The binder covers a patch of an SRPBCC domain-containing protein from a Bacteroidota bacterium, where helices, strands and loops present a mix of aromatic and charged side chains. The structures and binding outcomes here are all computed predictions, and none has been measured.

Target: MASNFTYKRSIAINAPLIKVWRILTDPASIKKIYFDMDWKTDWKKGSPIIFSGDYDHQYFEDKGNILDIEKEKFILFNYYNPDSGKKDIPENYTVMRFELEANKNETIFTVFQYGFANEQAFETVTTKWNFVLLTAKEMAEKLI

Starting binder: MKEKIEALLAKSKRYWKEGDKEKAESTYGQALLFYVMASGKYDSLSEKDKSVIGKAFKEMWSAN

The 64-residue binder meets the target mainly through its second and third helices, with its W61 nestled among target Y34, W39, F51, Y79 and W129. Each variant is built on and compared with the reference, the best design so far. Mutated positions are always the binder's.

## Positions 54 and 60

Is this binder improved by G to W at position 54 and M to Q at position 60? It appears not; predicted binding worsens sharply. In the third helix, G54 grazes target F35 and Y55, while M60 rests on target T124, T127 and F131. The variant has no reliable pose, so crowding by tryptophan and lost nonpolar contact remain guesses.

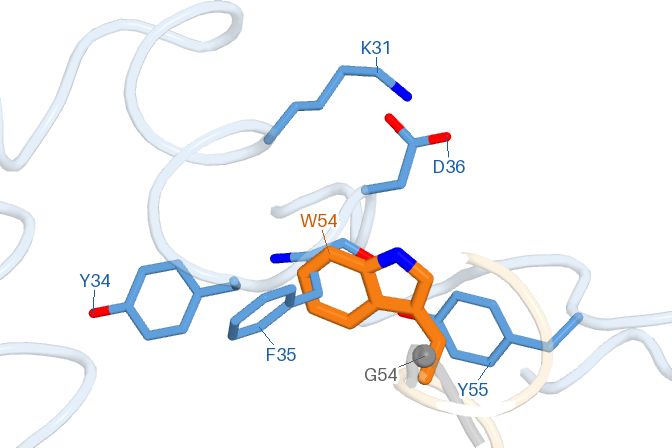
G to W at 54, overlaid on the reference pose near target F35, D36 and Y55, with the old side chain gray, the new orange and target residues blue. The close-ups each come from a single predicted structure, whose polar contacts are dashed; the discussion ignores those that don't recur across predictions.

## Positions 51 and 57

Do S to N at position 51 and F to W at position 57 affect binding? They seem to: predicted binding improves, making this the reference. N51 keeps serine's hydrogen bond to the target D56 backbone. W57 retains phenylalanine's contacts with target Y34 and F35, reaches K128, F131 and V132, and hydrogen-bonds to the Y34 backbone. Its larger ring and NH donor probably help, though neither mutation is tested alone.

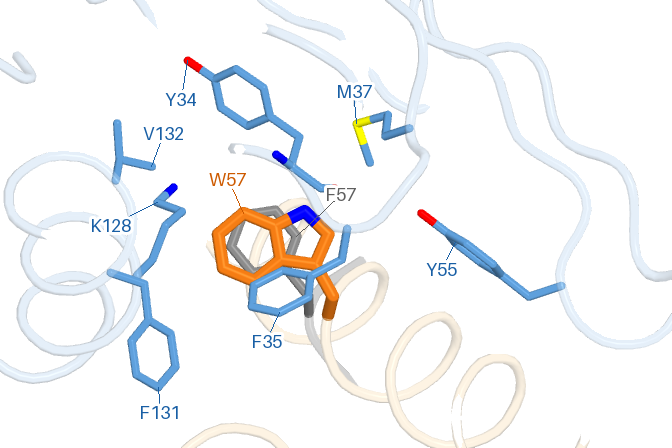
F to W at 57, among target Y34, F35, K128 and F131.

## Positions 36 and 64

Does the binder bind better with V to N at position 36 and N to L at position 64? No, it is predicted to bind far worse. The second helix loses a light touch on target F35, while terminal L64 settles against target T94. These small changes do not explain the drop.

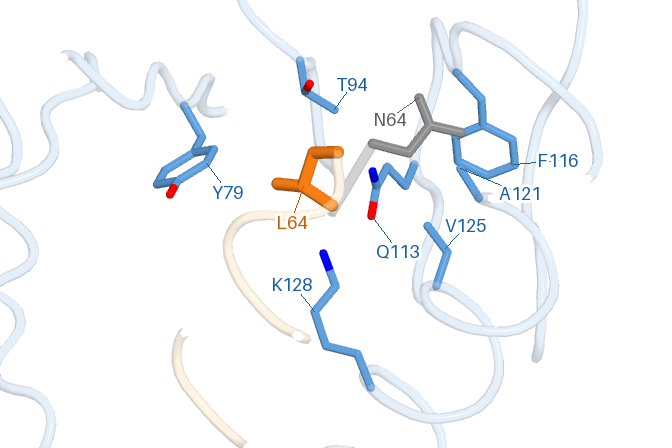
N to L at 64, near target T94, Q113 and F116.

## Positions 54 and 58

Is G to R at position 54 with K to Y at position 58 a gain or a loss? A predicted gain, and the new reference. Where glycine offered almost nothing, R54 forms a salt bridge with target D36. Y58 stays against target Y55 and F60, trading lysine's salt bridge to D62 for a hydrogen bond. Both plausibly suit this acidic, aromatic patch.

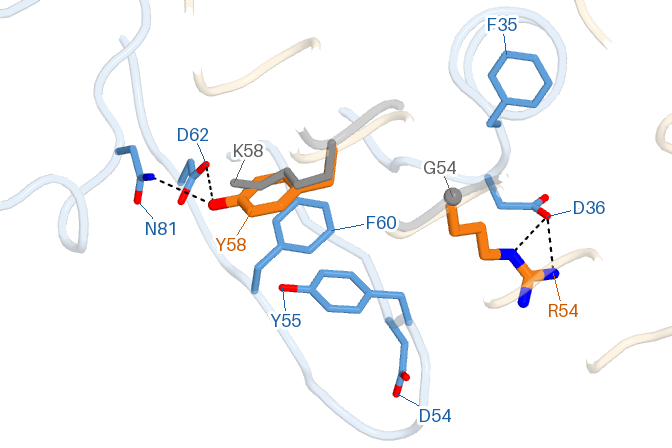
G to R at 54 and K to Y at 58, with target D36, Y55, F60 and D62.

## Positions 34, 58 and 62

If we make F to W at position 34, Y to W at position 58 and S to G at position 62, do we lose affinity? Yes, predicted affinity falls. Position 34 still meets target T127, and 62 still brushes target Y79 and N81. W58 touches more surface but loses the hydrogen bond to target D62, which may matter more.

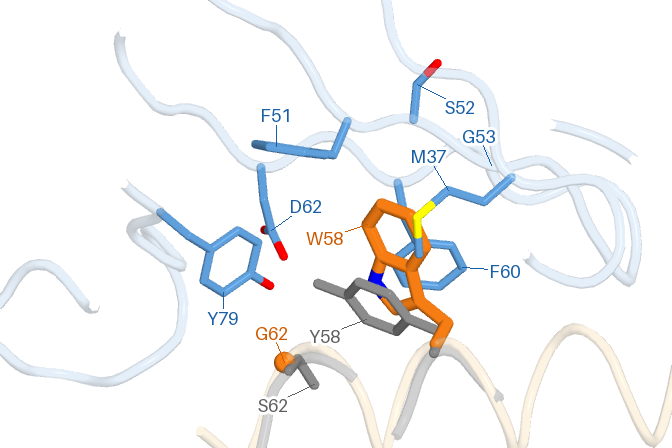
Y to W at 58 and S to G at 62, near target F51, F60, D62 and Y79.

## Positions 37 and 54

Is the binder improved by M to K at position 37 and R to K at position 54? It appears not; modelled binding worsens. K37, in the second helix, gains polar bonds to target T135 and E138 but abandons methionine's contacts with F35 and T127. K54 stays positive yet loses the salt bridge to target D36. The new bonds apparently do not compensate.

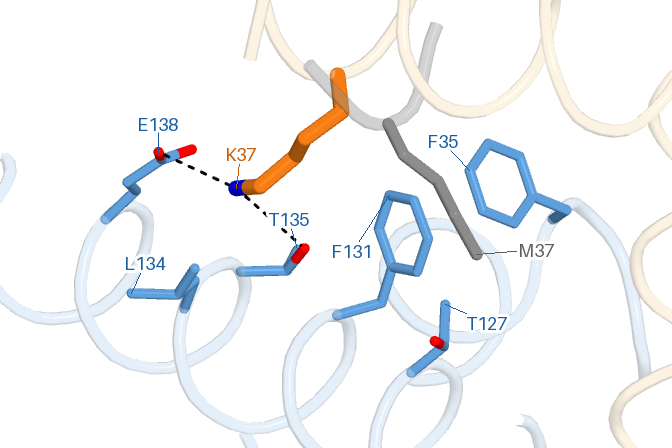
M to K at 37, with target F35, F131, T135 and E138.

## Positions 58, 63 and 64

Do Y to H at position 58, A to G at position 63 and N to Q at position 64 affect binding? They seem to: computed binding improves, and this becomes the reference. H58 keeps tyrosine's contacts with target Y55 and F60 and hydrogen-bonds to Y55 as well as D62. Position 63 has no lasting contact, and 64 loses a hydrogen bond to target T94. Histidine's compact polar ring is therefore the likeliest contributor.

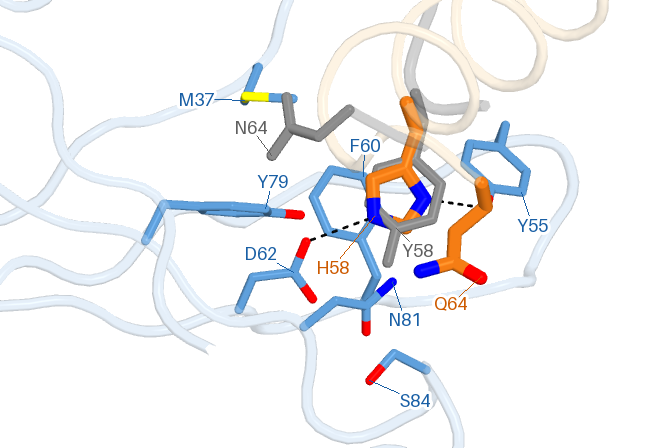
Y to H at 58 and N to Q at 64, with target Y55, F60, D62 and N81.

## Positions 42, 55 and 58

Does the binder bind better with Y to H at position 42, K to L at position 55 and H to A at position 58? No, far worse in the prediction. In the reference, loop residue Y42 lies against target F35 and hydrogen-bonds to D36, while K55 and H58 meet target Y55. Alanine cannot make histidine's side-chain bonds, but without a trustworthy pose the cause is uncertain.

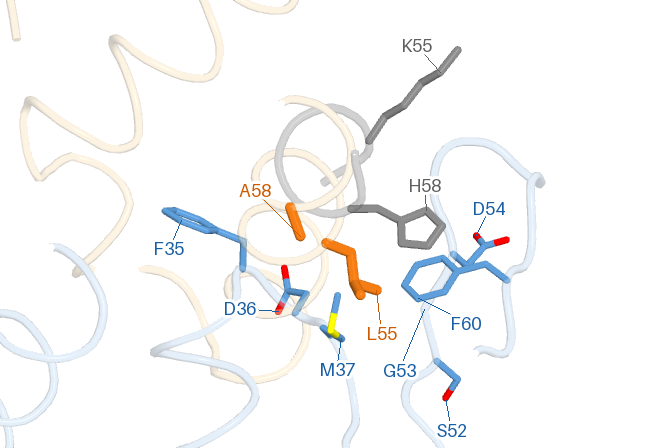
H to A at 58 and K to L at 55, overlaid on the reference pose near target D54 and F60.

## Positions 35 and 64

Would you call Y to F at position 35 with Q to N at position 64 a gain or a loss? Seemingly neither; the prediction is a wash, and the reference stays. Position 35 makes no lasting contact either way, and Q64 only skims target N81 and S84, so little is at stake.

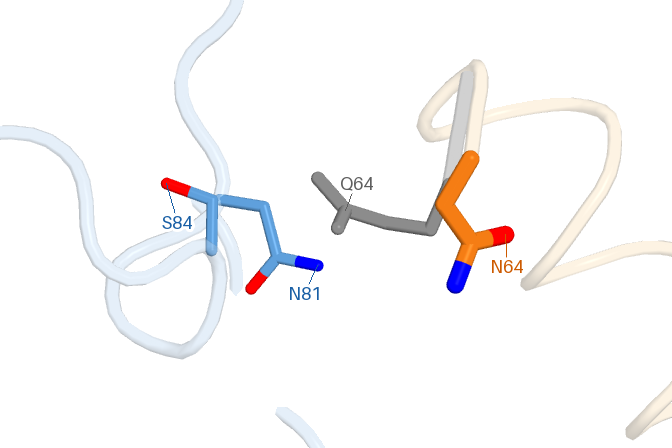
Q to N at 64, near target N81 and S84.

## Positions 34 and 62

If we make F to Q at position 34 and S to P at position 62, do we lose affinity? Yes, affinity is expected to fall. Q34 hardly reaches target T127, where phenylalanine rested. P62 exchanges serine's contacts with target Y79 and N81 for backbone hydrogen bonds to Q113 and K128. Proline may also distort the helix end.

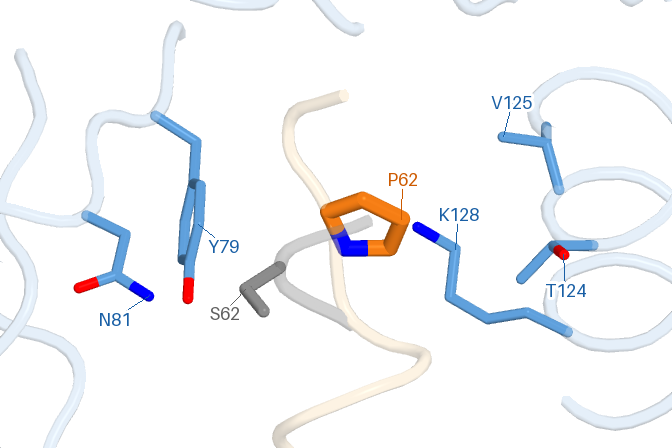
S to P at 62, near target Y79, N81 and K128.

## Positions 37 and 58

Is the binder improved by M to Q at position 37 and H to Y at position 58? It appears not; predicted binding worsens. Like lysine, Q37 leaves target F35 and T127 for T135 and E138. Y58 gives up the hydrogen bond to target Y55, reversing part of an earlier gain. Either could contribute.

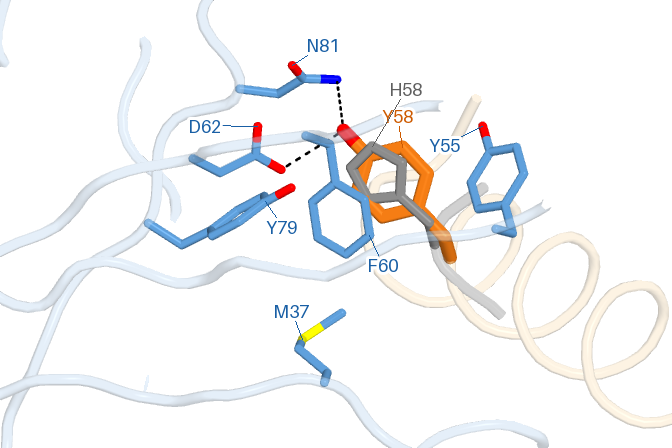
H to Y at 58, beside target Y55, F60 and D62.

## Positions 43 and 58

Do D to N at position 43 and H to T at position 58 affect binding? They seem to: modelled binding weakens greatly. T58 still touches target Y55 and F60 but hydrogen-bonds to neither Y55 nor D62. Loop position 43 has no stable target contact, so suspicion falls on the short threonine, though an effect on the binder's fold is possible.

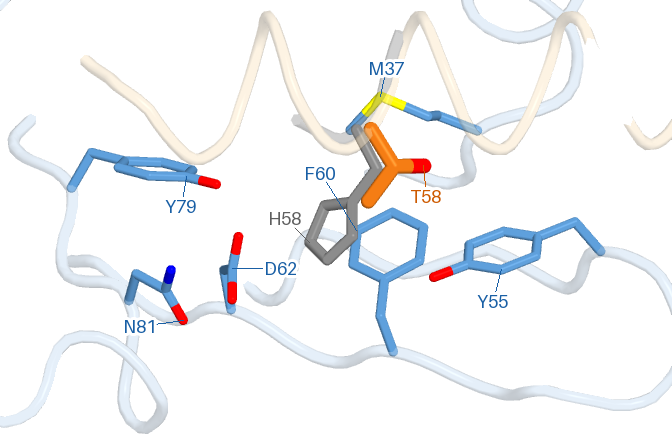
H to T at 58, beside target Y55, F60 and D62.

## Positions 34, 36 and 53

Does the binder bind better with F to M at position 34, V to I at position 36 and I to V at position 53? No, the prediction is about the same, so the reference stands. I36 and V53 both stay against target F35, which seems to accept either branched side chain. M34 loses touch with target T127, suggesting that contact is dispensable.

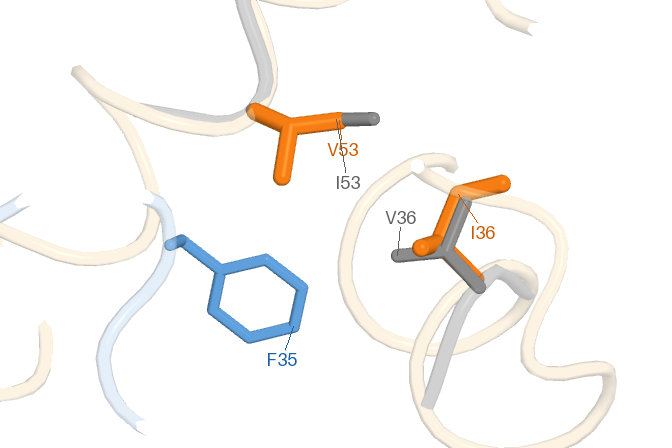
V to I at 36 and I to V at 53, beside target F35.

## Positions 34 and 54

Is F to E at position 34 with R to Q at position 54 a gain or a loss? A computed loss. E34 only grazes target T127. Q54 still meets target D36 and Y55, but a neutral hydrogen bond replaces the salt bridge to D36, probably a weaker pairing.

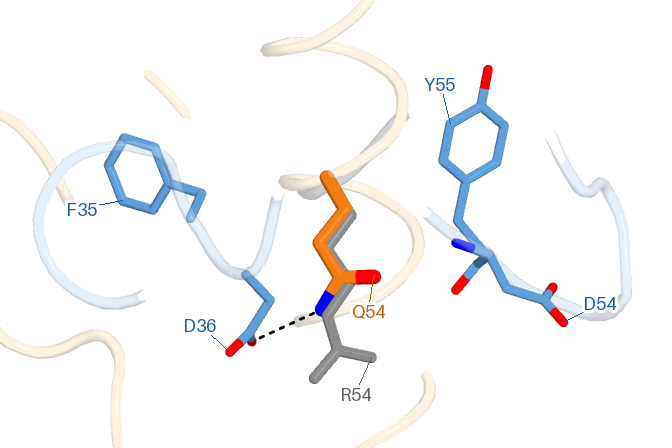
R to Q at 54, beside target D36 and Y55.

## Positions 34, 58 and 62

If we make F to H at position 34, H to L at position 58 and S to Y at position 62, do we lose affinity? Yes, modelled affinity falls. H34 largely withdraws from target T127. L58 still covers target Y55 and F60, but its side chain cannot hydrogen-bond. Y62 bonds to target D62 instead, apparently without making up the difference.

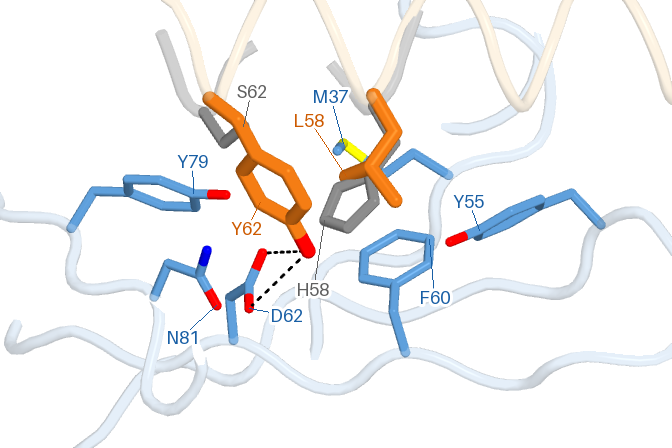
H to L at 58 and S to Y at 62, with target Y55, F60, D62 and N81.

## Positions 37 and 55

Is the binder improved by M to L at position 37 and K to R at position 55? It appears not; predicted binding worsens steeply. R55 lies against target Y55 as lysine does. L37 keeps target F131 but loses F35 and T127. Branched leucine may lack methionine's flexible reach, though the contacts hardly explain so large a fall.

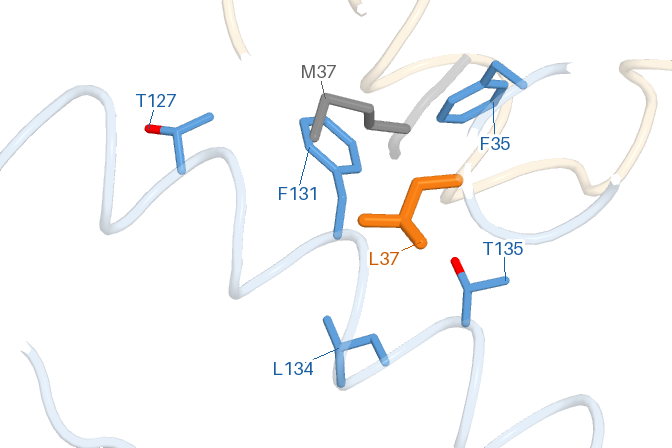
M to L at 37, near target F35, T127 and F131.

## Positions 51 and 54

Do N to Q at position 51 and R to M at position 54 affect binding? They seem to: computed binding weakens. Q51 keeps target Y55 but lets go of D56. M54 spreads onto target M37, G53 and F60, yet cannot form a salt bridge with D36. Broader contact seems a poor substitute for that charge pair.

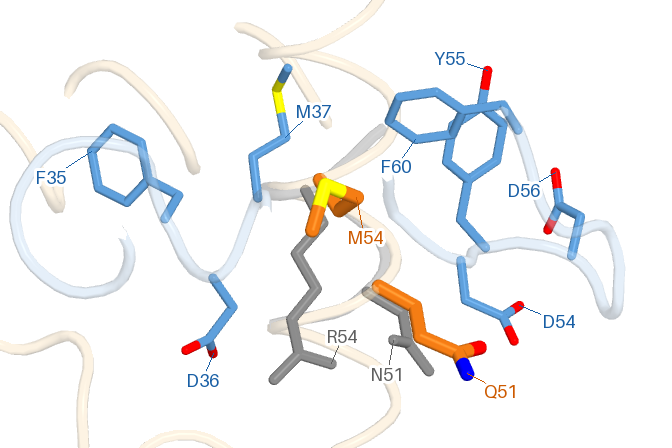
N to Q at 51 and R to M at 54, with target D36, Y55, D56 and F60.

## Positions 42, 54 and 64

Does the binder bind better with Y to M at position 42, R to Q at position 54 and Q to E at position 64? No, it is expected to bind much worse. M42 loses tyrosine's hold on target F35 and D36, Q54 keeps only target Y55, and E64 makes no lasting contact. Losing both the hydrogen bond and the salt bridge to target D36 plausibly explains the severity.

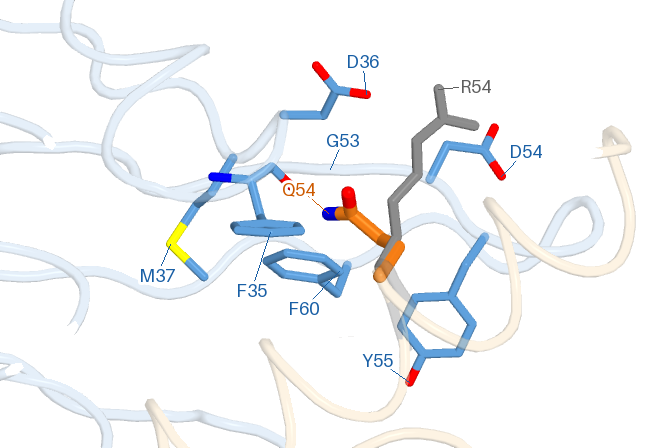
R to Q at 54, near target F35, D36 and Y55.

## Positions 57 and 60

Is W to F at position 57 with M to W at position 60 a gain or a loss? A predicted loss. F57 gives up the hydrogen bond to the target Y34 backbone and the contacts with K128 and F131, while W60 loses target T124. This fits a preference for tryptophan at 57, though the bulkier 60 may share the blame.

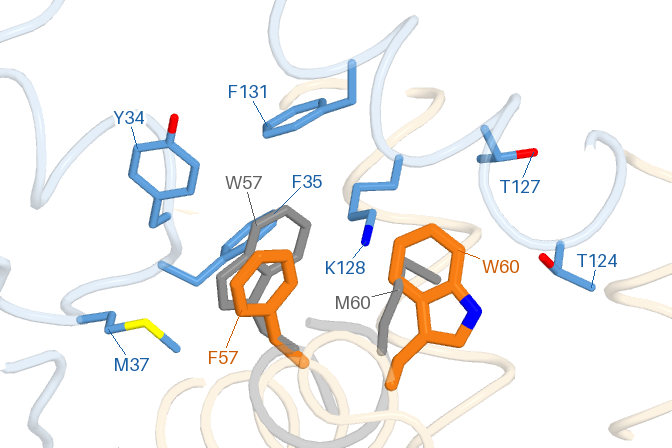
W to F at 57 and M to W at 60, among target Y34, F35, T124 and K128.

## What the target wants

The best design is the reference carrying N51, R54, W57, H58, G63 and Q64. It has a confidently modelled interface and is predicted to bind far better than the starting binder.

Final binder: MKEKIEALLAKSKRYWKEGDKEKAESTYGQALLFYVMASGKYDSLSEKDKNVIRKAWHEMWSGQ

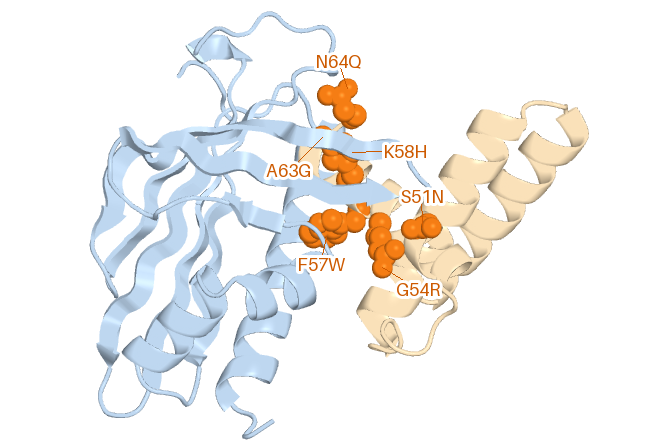
The final complex, with the target pale blue, the binder pale orange and side chains changed from the start as orange spheres.

The predictions favor an aromatic core on the binder's third helix: W57 against target Y34, F35 and F131, and the never-mutated W61 in its aromatic pocket. Around it they favor polar partners for the target's aspartates, with R54 and Y42 engaging target D36, and H58 bonding to target D62 and Y55. Flexible, nonpolar methionine appears to suit binder positions 37 and 60, along the target helix bearing T127. Most mutations come in groups, so these preferences are inferences.

Conservative changes appear tolerated at binder positions 35, 36, 53 and 64, as does methionine at 34. The predictions disfavor polar residues at 34 and 37, leucine at 37, proline at 62, replacing Y42 or R54, and any side chain at 58 that fails to bond with target D62, however much surface it covers.